Scientist: How does this two-helix, 64-residue minibinder sit on its target, a TLDc domain-containing protein from Pentapetalae?

Target: MPKLTDESLFLYAELYGFLQLALPNIVKGCEWGSTVKHGISLRTLIRKSGDLPGPCLLITGDMQGAIFGGLFESPLAPTAKQKYQGTNQTFVFTTIDGGPRLFRPKGANRYFYLCLNDLLAFGGGGNFALRLDGDLLNFNFVARRLSGTSGPCDTFENQCLAHNQEFELKNVELWGFTHSSQYTN

Starting binder: SGLSKKERLTIIRAAKPKYAALLLYYRQKNAAGPTPANQAAEKAAKRILNRLIELDIDTDNEPD

Here is the predicted structure of the unmutated complex.
């Protein structure tokens, strides 16, 4: 059933089906391909997003077994300005309560996602729904893993997506979408 | 308070590097030899820095 061209540490059949229903119609039924699968720096994650133009699904997890992430538009283009990007199709999700739950924008603001050189985040107004930490917050621990935060925000009216508000990430995966097998390499 | 958006951003952005430096300091101390006091100080610096990051972005995105 899942049309994945790559292995995943996080996707299982139920989660795949759940997320597939949540995707924009233009990518429903596409094969899922990944460019990022391991503990990678935030700068490398942002650069690798360029391999997957269009809707892109970030999938990650804490060390306690929650799987979470969000949808954004690739490629990511960090700027010095702290300007949110995205549309109402942006969402975040979690499996923390045993099954998948999805949070879409509720209309309180337009703070869908934000990409800076040292920060990638979803949501705003209070907490970030999900934030991946940049090099400053990771580097001085000889970090083998990215870290992040999660909390309720006005954008999505979400719960904390992870077991704790601050966490290390188990792995980080980016998934893009291609219509089947019409491309030459 | 009666501070403008610009005045609040100035205060937030002056505080962020102070707490970033404190976080780095206590992380280095705990990497060399953790103690409960230094671990608590590291956690406190990180929480304050996280709040300042959130405040910076929320404040910067307020309507003018």

Colleague: All structures and outcomes here are computed predictions, untested by experiment. Helix 2 makes most of the contact. Its I53, E54 and I57 gather around target F128, while N50 hydrogen-bonds to target R131 and E166, and D58 to the backbone of target G125 and G126. Binder D56, D60 and N61 bond to target Q82. From helix 1, L24 and R27 rest on target L136 and F141.

Scientist: What does I53Y/E62S do in the binder?

Colleague: It underperforms in silico, so the starting design stays. Position 53 trades target F128 for L137, and binder K46 leaves target E166, while loop position 62 grazes target Y111 either way. Tyrosine may be too bulky here, though neither mutation is isolated.

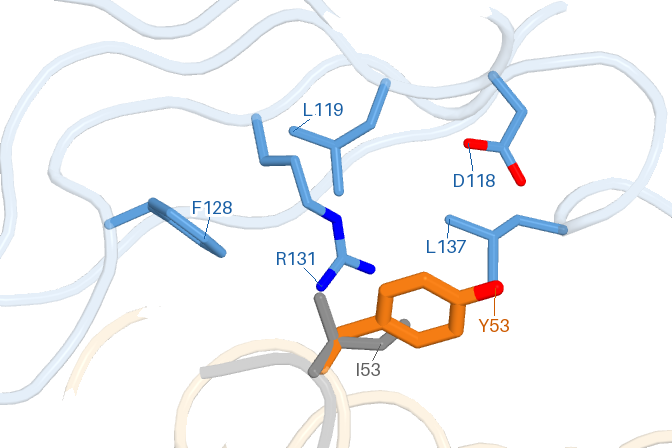
I53Y is shown with the old side chain gray, the new one orange, and target residues including F128, R131 and L137 blue. Here and below, any dashes link polar atoms that lie close in one sampled model; the description keeps to bonds found in a majority of the models.

Scientist: And I57V, on helix 2?

Colleague: Predicted binding is improved, and this becomes the working design. Valine keeps isoleucine's contacts with target Y84, L114 and F128 but drops Q82. The smaller side chain probably fits this hydrophobic patch more comfortably.

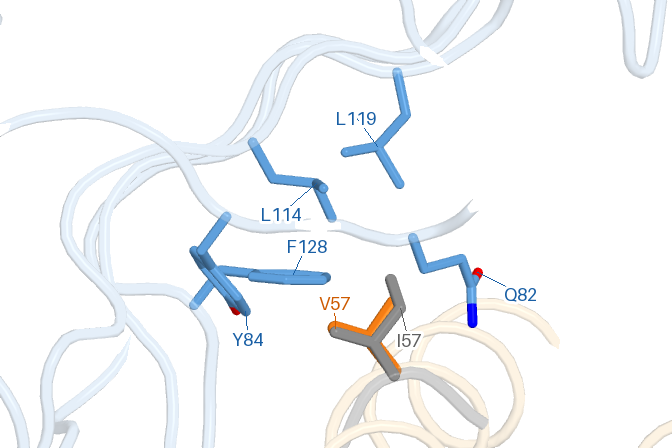
I57V is shown with target Q82, Y84, L114 and F128.

Scientist: What about I53P/D56E?

Colleague: It comes out far behind in the prediction. In the working design, I53 leans on target R131 and D56 bonds to target Q82. The variant cannot be placed reliably, so its contacts are unknown. Proline plausibly disrupts helix 2, but D56E may contribute.

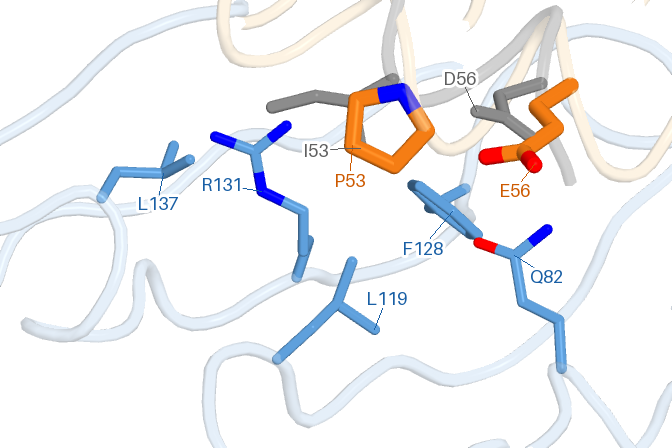
I53P/D56E is overlaid on the earlier design's pose, with target Q82, F128 and R131.

Scientist: How does Q28K/N61Q fare?

Colleague: Predicted affinity is higher, and both mutations carry forward. Position 28, on helix 1, has no lasting target contact before or after. Q61 retains the bond to the target Q82 backbone and the packing against Y84 and Y111, but its own backbone no longer bonds to Y111. These contacts don't explain the gain.

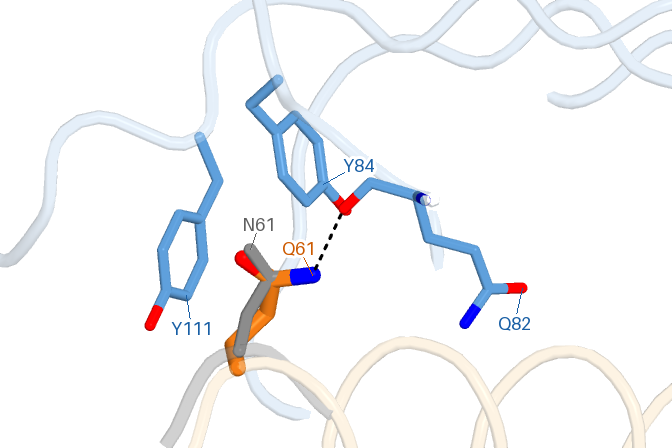
N61Q appears beside target Q82, Y84 and Y111.

Scientist: What happens with E42Q?

Colleague: Predicted binding is essentially unchanged, so E42 stays. Neither side chain at this helix 2 position steadily engages the target, which may be why removing the charge matters little.

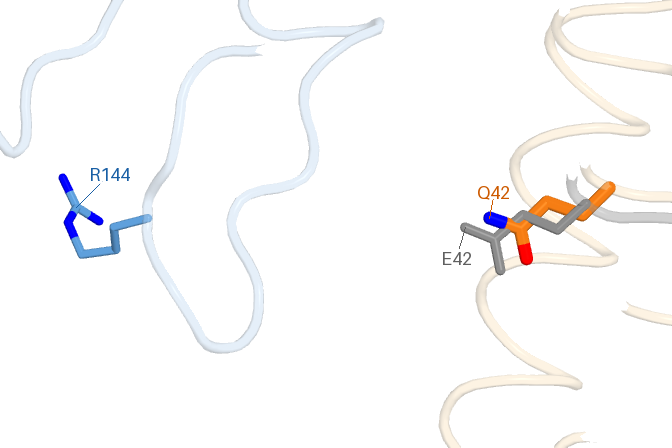
E42Q is shown with target R144.

Scientist: And R47S/E54Y, both on helix 2?

Colleague: This variant outperforms the working design in silico and replaces it. R47 only brushes target E166, whereas S47 hydrogen-bonds to it. Y54 gives up glutamate's bond to the target F128 backbone, but lies along target G126, N127 and F128 and bonds to the G125 and G126 backbone. Binder D58 loses its bonds to those glycines, and binder L24 leaves target F139. Glycines leave backbone exposed, which may suit a flat ring, though either mutation could supply the gain.

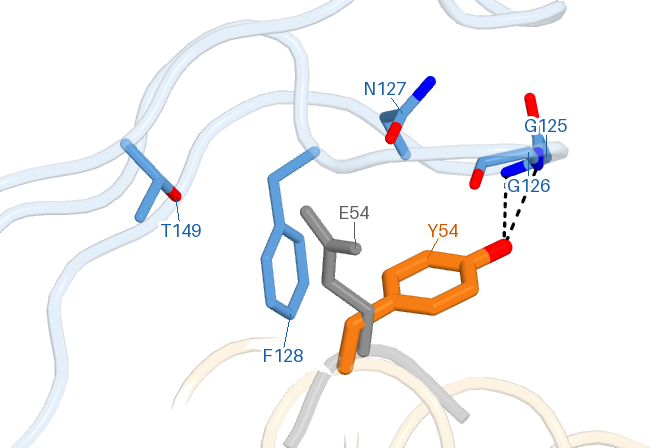
E54Y appears with target G125, G126, N127 and F128.

Scientist: What does Q61H do?

Colleague: It comes out about level in the prediction, and Q61 stays. Histidine also bonds to the target Q82 backbone and rests against Y84 and Y111, so it seems to fill the same role, although binder D56 loses its backbone bond to Q82.

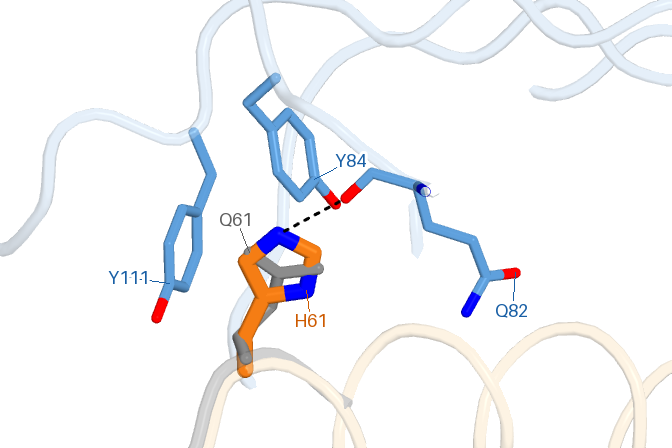
Q61H is shown with target Q82, Y84 and Y111.

Scientist: How about S47K/Q61A?

Colleague: Predicted binding is reduced, so neither is kept. K47 touches target E166 without serine's hydrogen bond. A61 contacts target Q82 and Y84 but loses the Q82 bond and the Y111 packing. Binder E62 gains backbone bonds to target Q82 and Y84, and binder P63 meets Y111, apparently without compensating. Either mutation could be responsible.

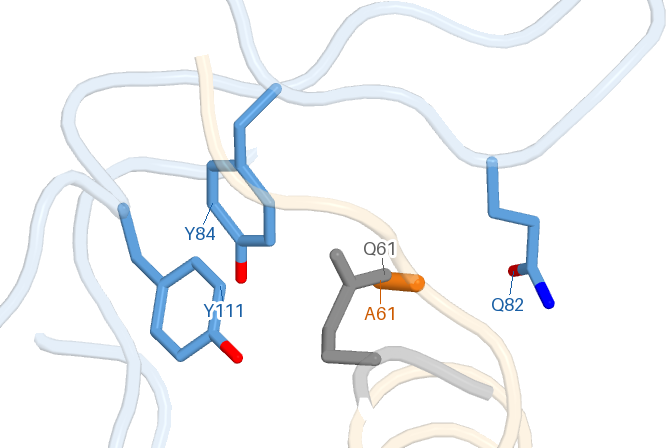
Q61A appears with target Q82, Y84 and Y111.

Scientist: And A20K, on helix 1?

Colleague: Predicted affinity is about the same, so A20 remains. Neither residue holds a target contact, so the added charge presumably finds no partner.

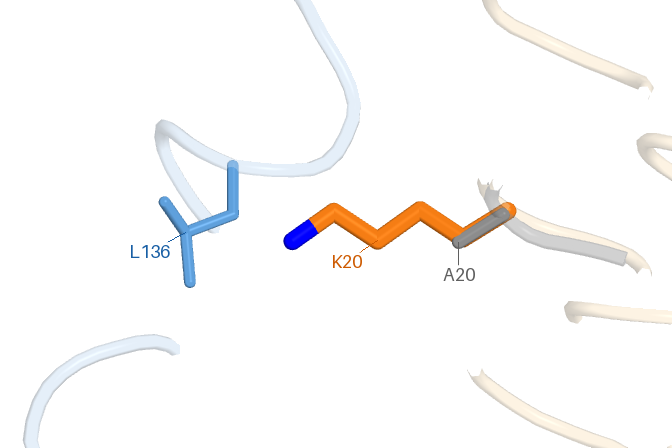
A20K is shown with target L136.

Scientist: What about D60F, near the end of helix 2?

Colleague: It roughly ties in silico and isn't adopted. Aspartate's hydrogen bond to target Q82 gives way to ring packing against target K81 and Q82. Binder R13 gains a bond to Q82 while binder D56 loses its backbone bond there, so the exchanges may cancel.

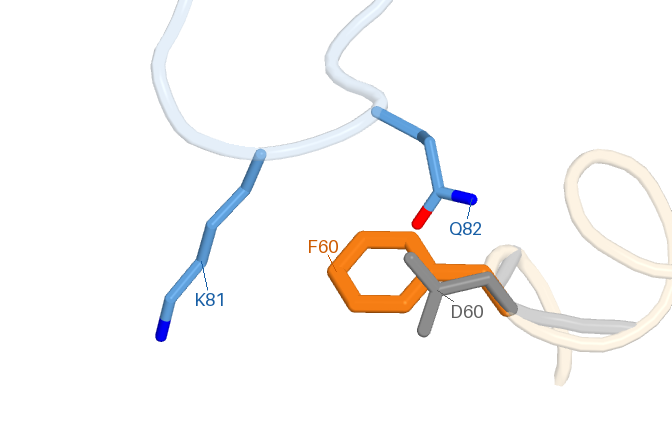
D60F appears beside target K81 and Q82.

Scientist: How does Y54E/D58E compare?

Colleague: Predicted affinity is much lower, and the pair is dropped. Of tyrosine's contacts along the target loop, E54 keeps only F128. E58 bonds to the target G126 backbone, where D58 merely skims G125, and binder D56 loses its backbone bond to target Q82. Losing the ring is the likely cost, though it isn't tested alone.

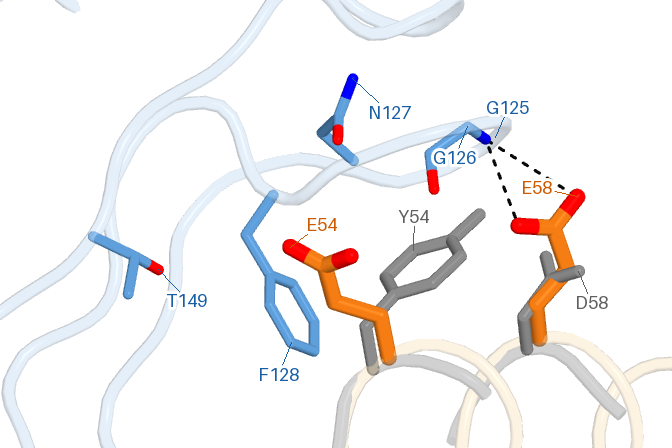
Y54E/D58E is shown with target G125, G126, N127 and F128.

Scientist: What does L24I/R27K do on helix 1?

Colleague: Predicted binding hardly moves, and the working design stands. Position 24 goes from no stable contact to grazing target L136. R27 lies against the similarly charged target R144, whereas K27 just brushes target L137 and N140. Relief from repulsion might offset the lost packing.

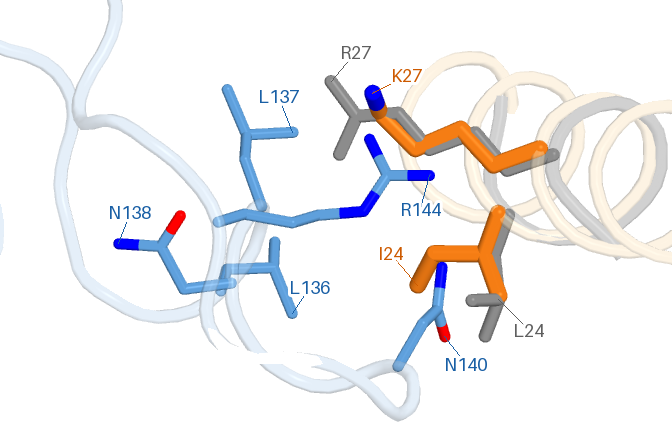
L24I/R27K appears with target L136, L137, N140 and R144.

Scientist: And R51Q/Y54Q?

Colleague: That pair comes out behind in the prediction and is set aside. R51, on helix 2, bonds to target N127 and the G126 backbone, while Q51 disengages. Q54 still touches target G126, N127 and F128 but lacks tyrosine's ring and its bonds to the backbone. New contacts elsewhere, including binder D58 to target G125, seem not to make up for the combined loss.

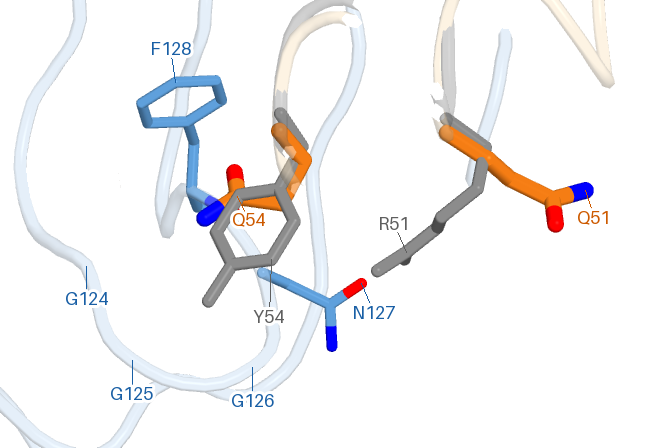
R51Q/Y54Q is shown with target G125, G126, N127 and F128.

Scientist: What happens with L23F/E42R?

Colleague: It performs about equally in silico and isn't kept. On helix 1, L23 sits against target L137, which F23 scarcely reaches. In the current working design E42 forms a salt bridge with target R144, and R42 loses it. Binder L49 gains contact with target L137, so either that compensates or the bridge contributes little.

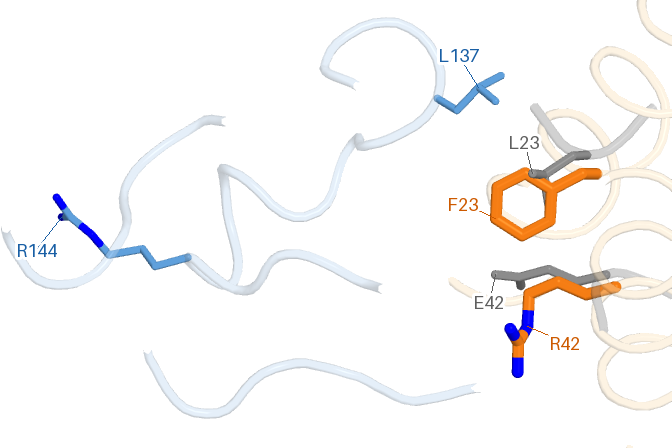
L23F/E42R appears with target L137 and R144.

Scientist: How about A20Y/A31V, both on helix 1?

Colleague: Predicted affinity stays similar, so both alanines remain. Unlike alanine, Y20 rests on target L136 and L137 and bonds to the L136 backbone, while position 31 stays unengaged. The contacts don't explain why this brings no gain.

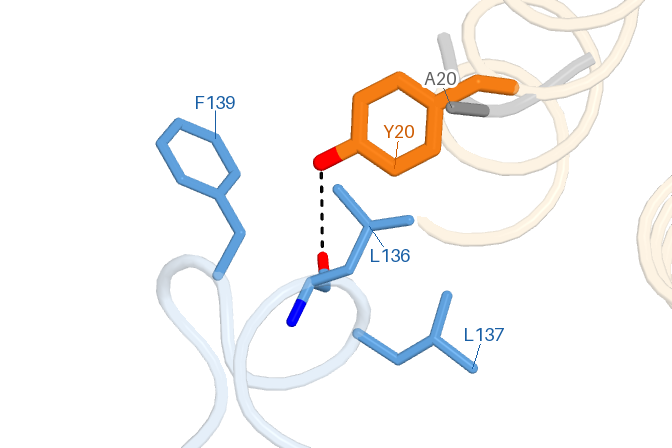
A20Y is shown with target L136, L137 and F139.

Scientist: And Y54F/Q61I?

Colleague: Predicted binding is practically unchanged, and the working design stays. F54 still covers target G126, N127 and F128, and I61 still meets target Y84 and Y111, but both positions lose their hydrogen bonds to the target backbone. That suggests packing matters more than those bonds.

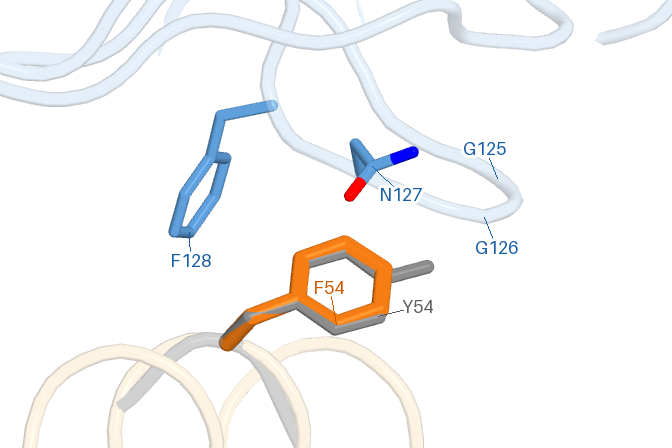
Y54F appears with target G125, G126, N127 and F128.

Scientist: Which design is best overall?

Colleague: The one carrying Q28K/R47S/E54Y/I57V/N61Q, which far outperforms the start in silico and has a confidently predicted interface.

Final binder: SGLSKKERLTIIRAAKPKYAALLLYYRKKNAAGPTPANQAAEKAAKSILNRLIYLDVDTDQEPD

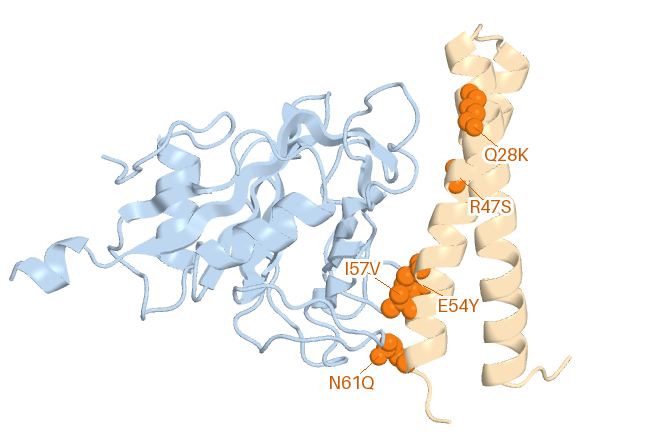
The whole final complex shows the target in pale blue and the binder in pale orange, with side chains that differ from the start as orange spheres.

Scientist: So what does this target want from a binder?

Colleague: The predictions favor an interface carried by helix 2. They prefer valine to isoleucine at 57, against target Y84, L114 and F128, the only gain traced to a single mutation. Paired mutations point to an aromatic ring at 54 along the target's G125 to F128 loop, a small hydrogen-bonding residue at 47 facing target E166, and a side chain at 61 large enough to span target Y84 and Y111, whether polar or not.

The best design also retains N50 bonding to target R131 and E166 and K46 pairing with target D133, though neither is varied, along with R51 at the target's glycine loop and I53 against target R131. The substitutions at binder 20, 23, 24, 27, 31, 42 and 60 make little predicted difference. With the caution that each comes paired with another mutation, the predictions argue against proline or tyrosine at 53, lysine at 47, alanine at 61, and trading the ring at 54 for glutamate or glutamine.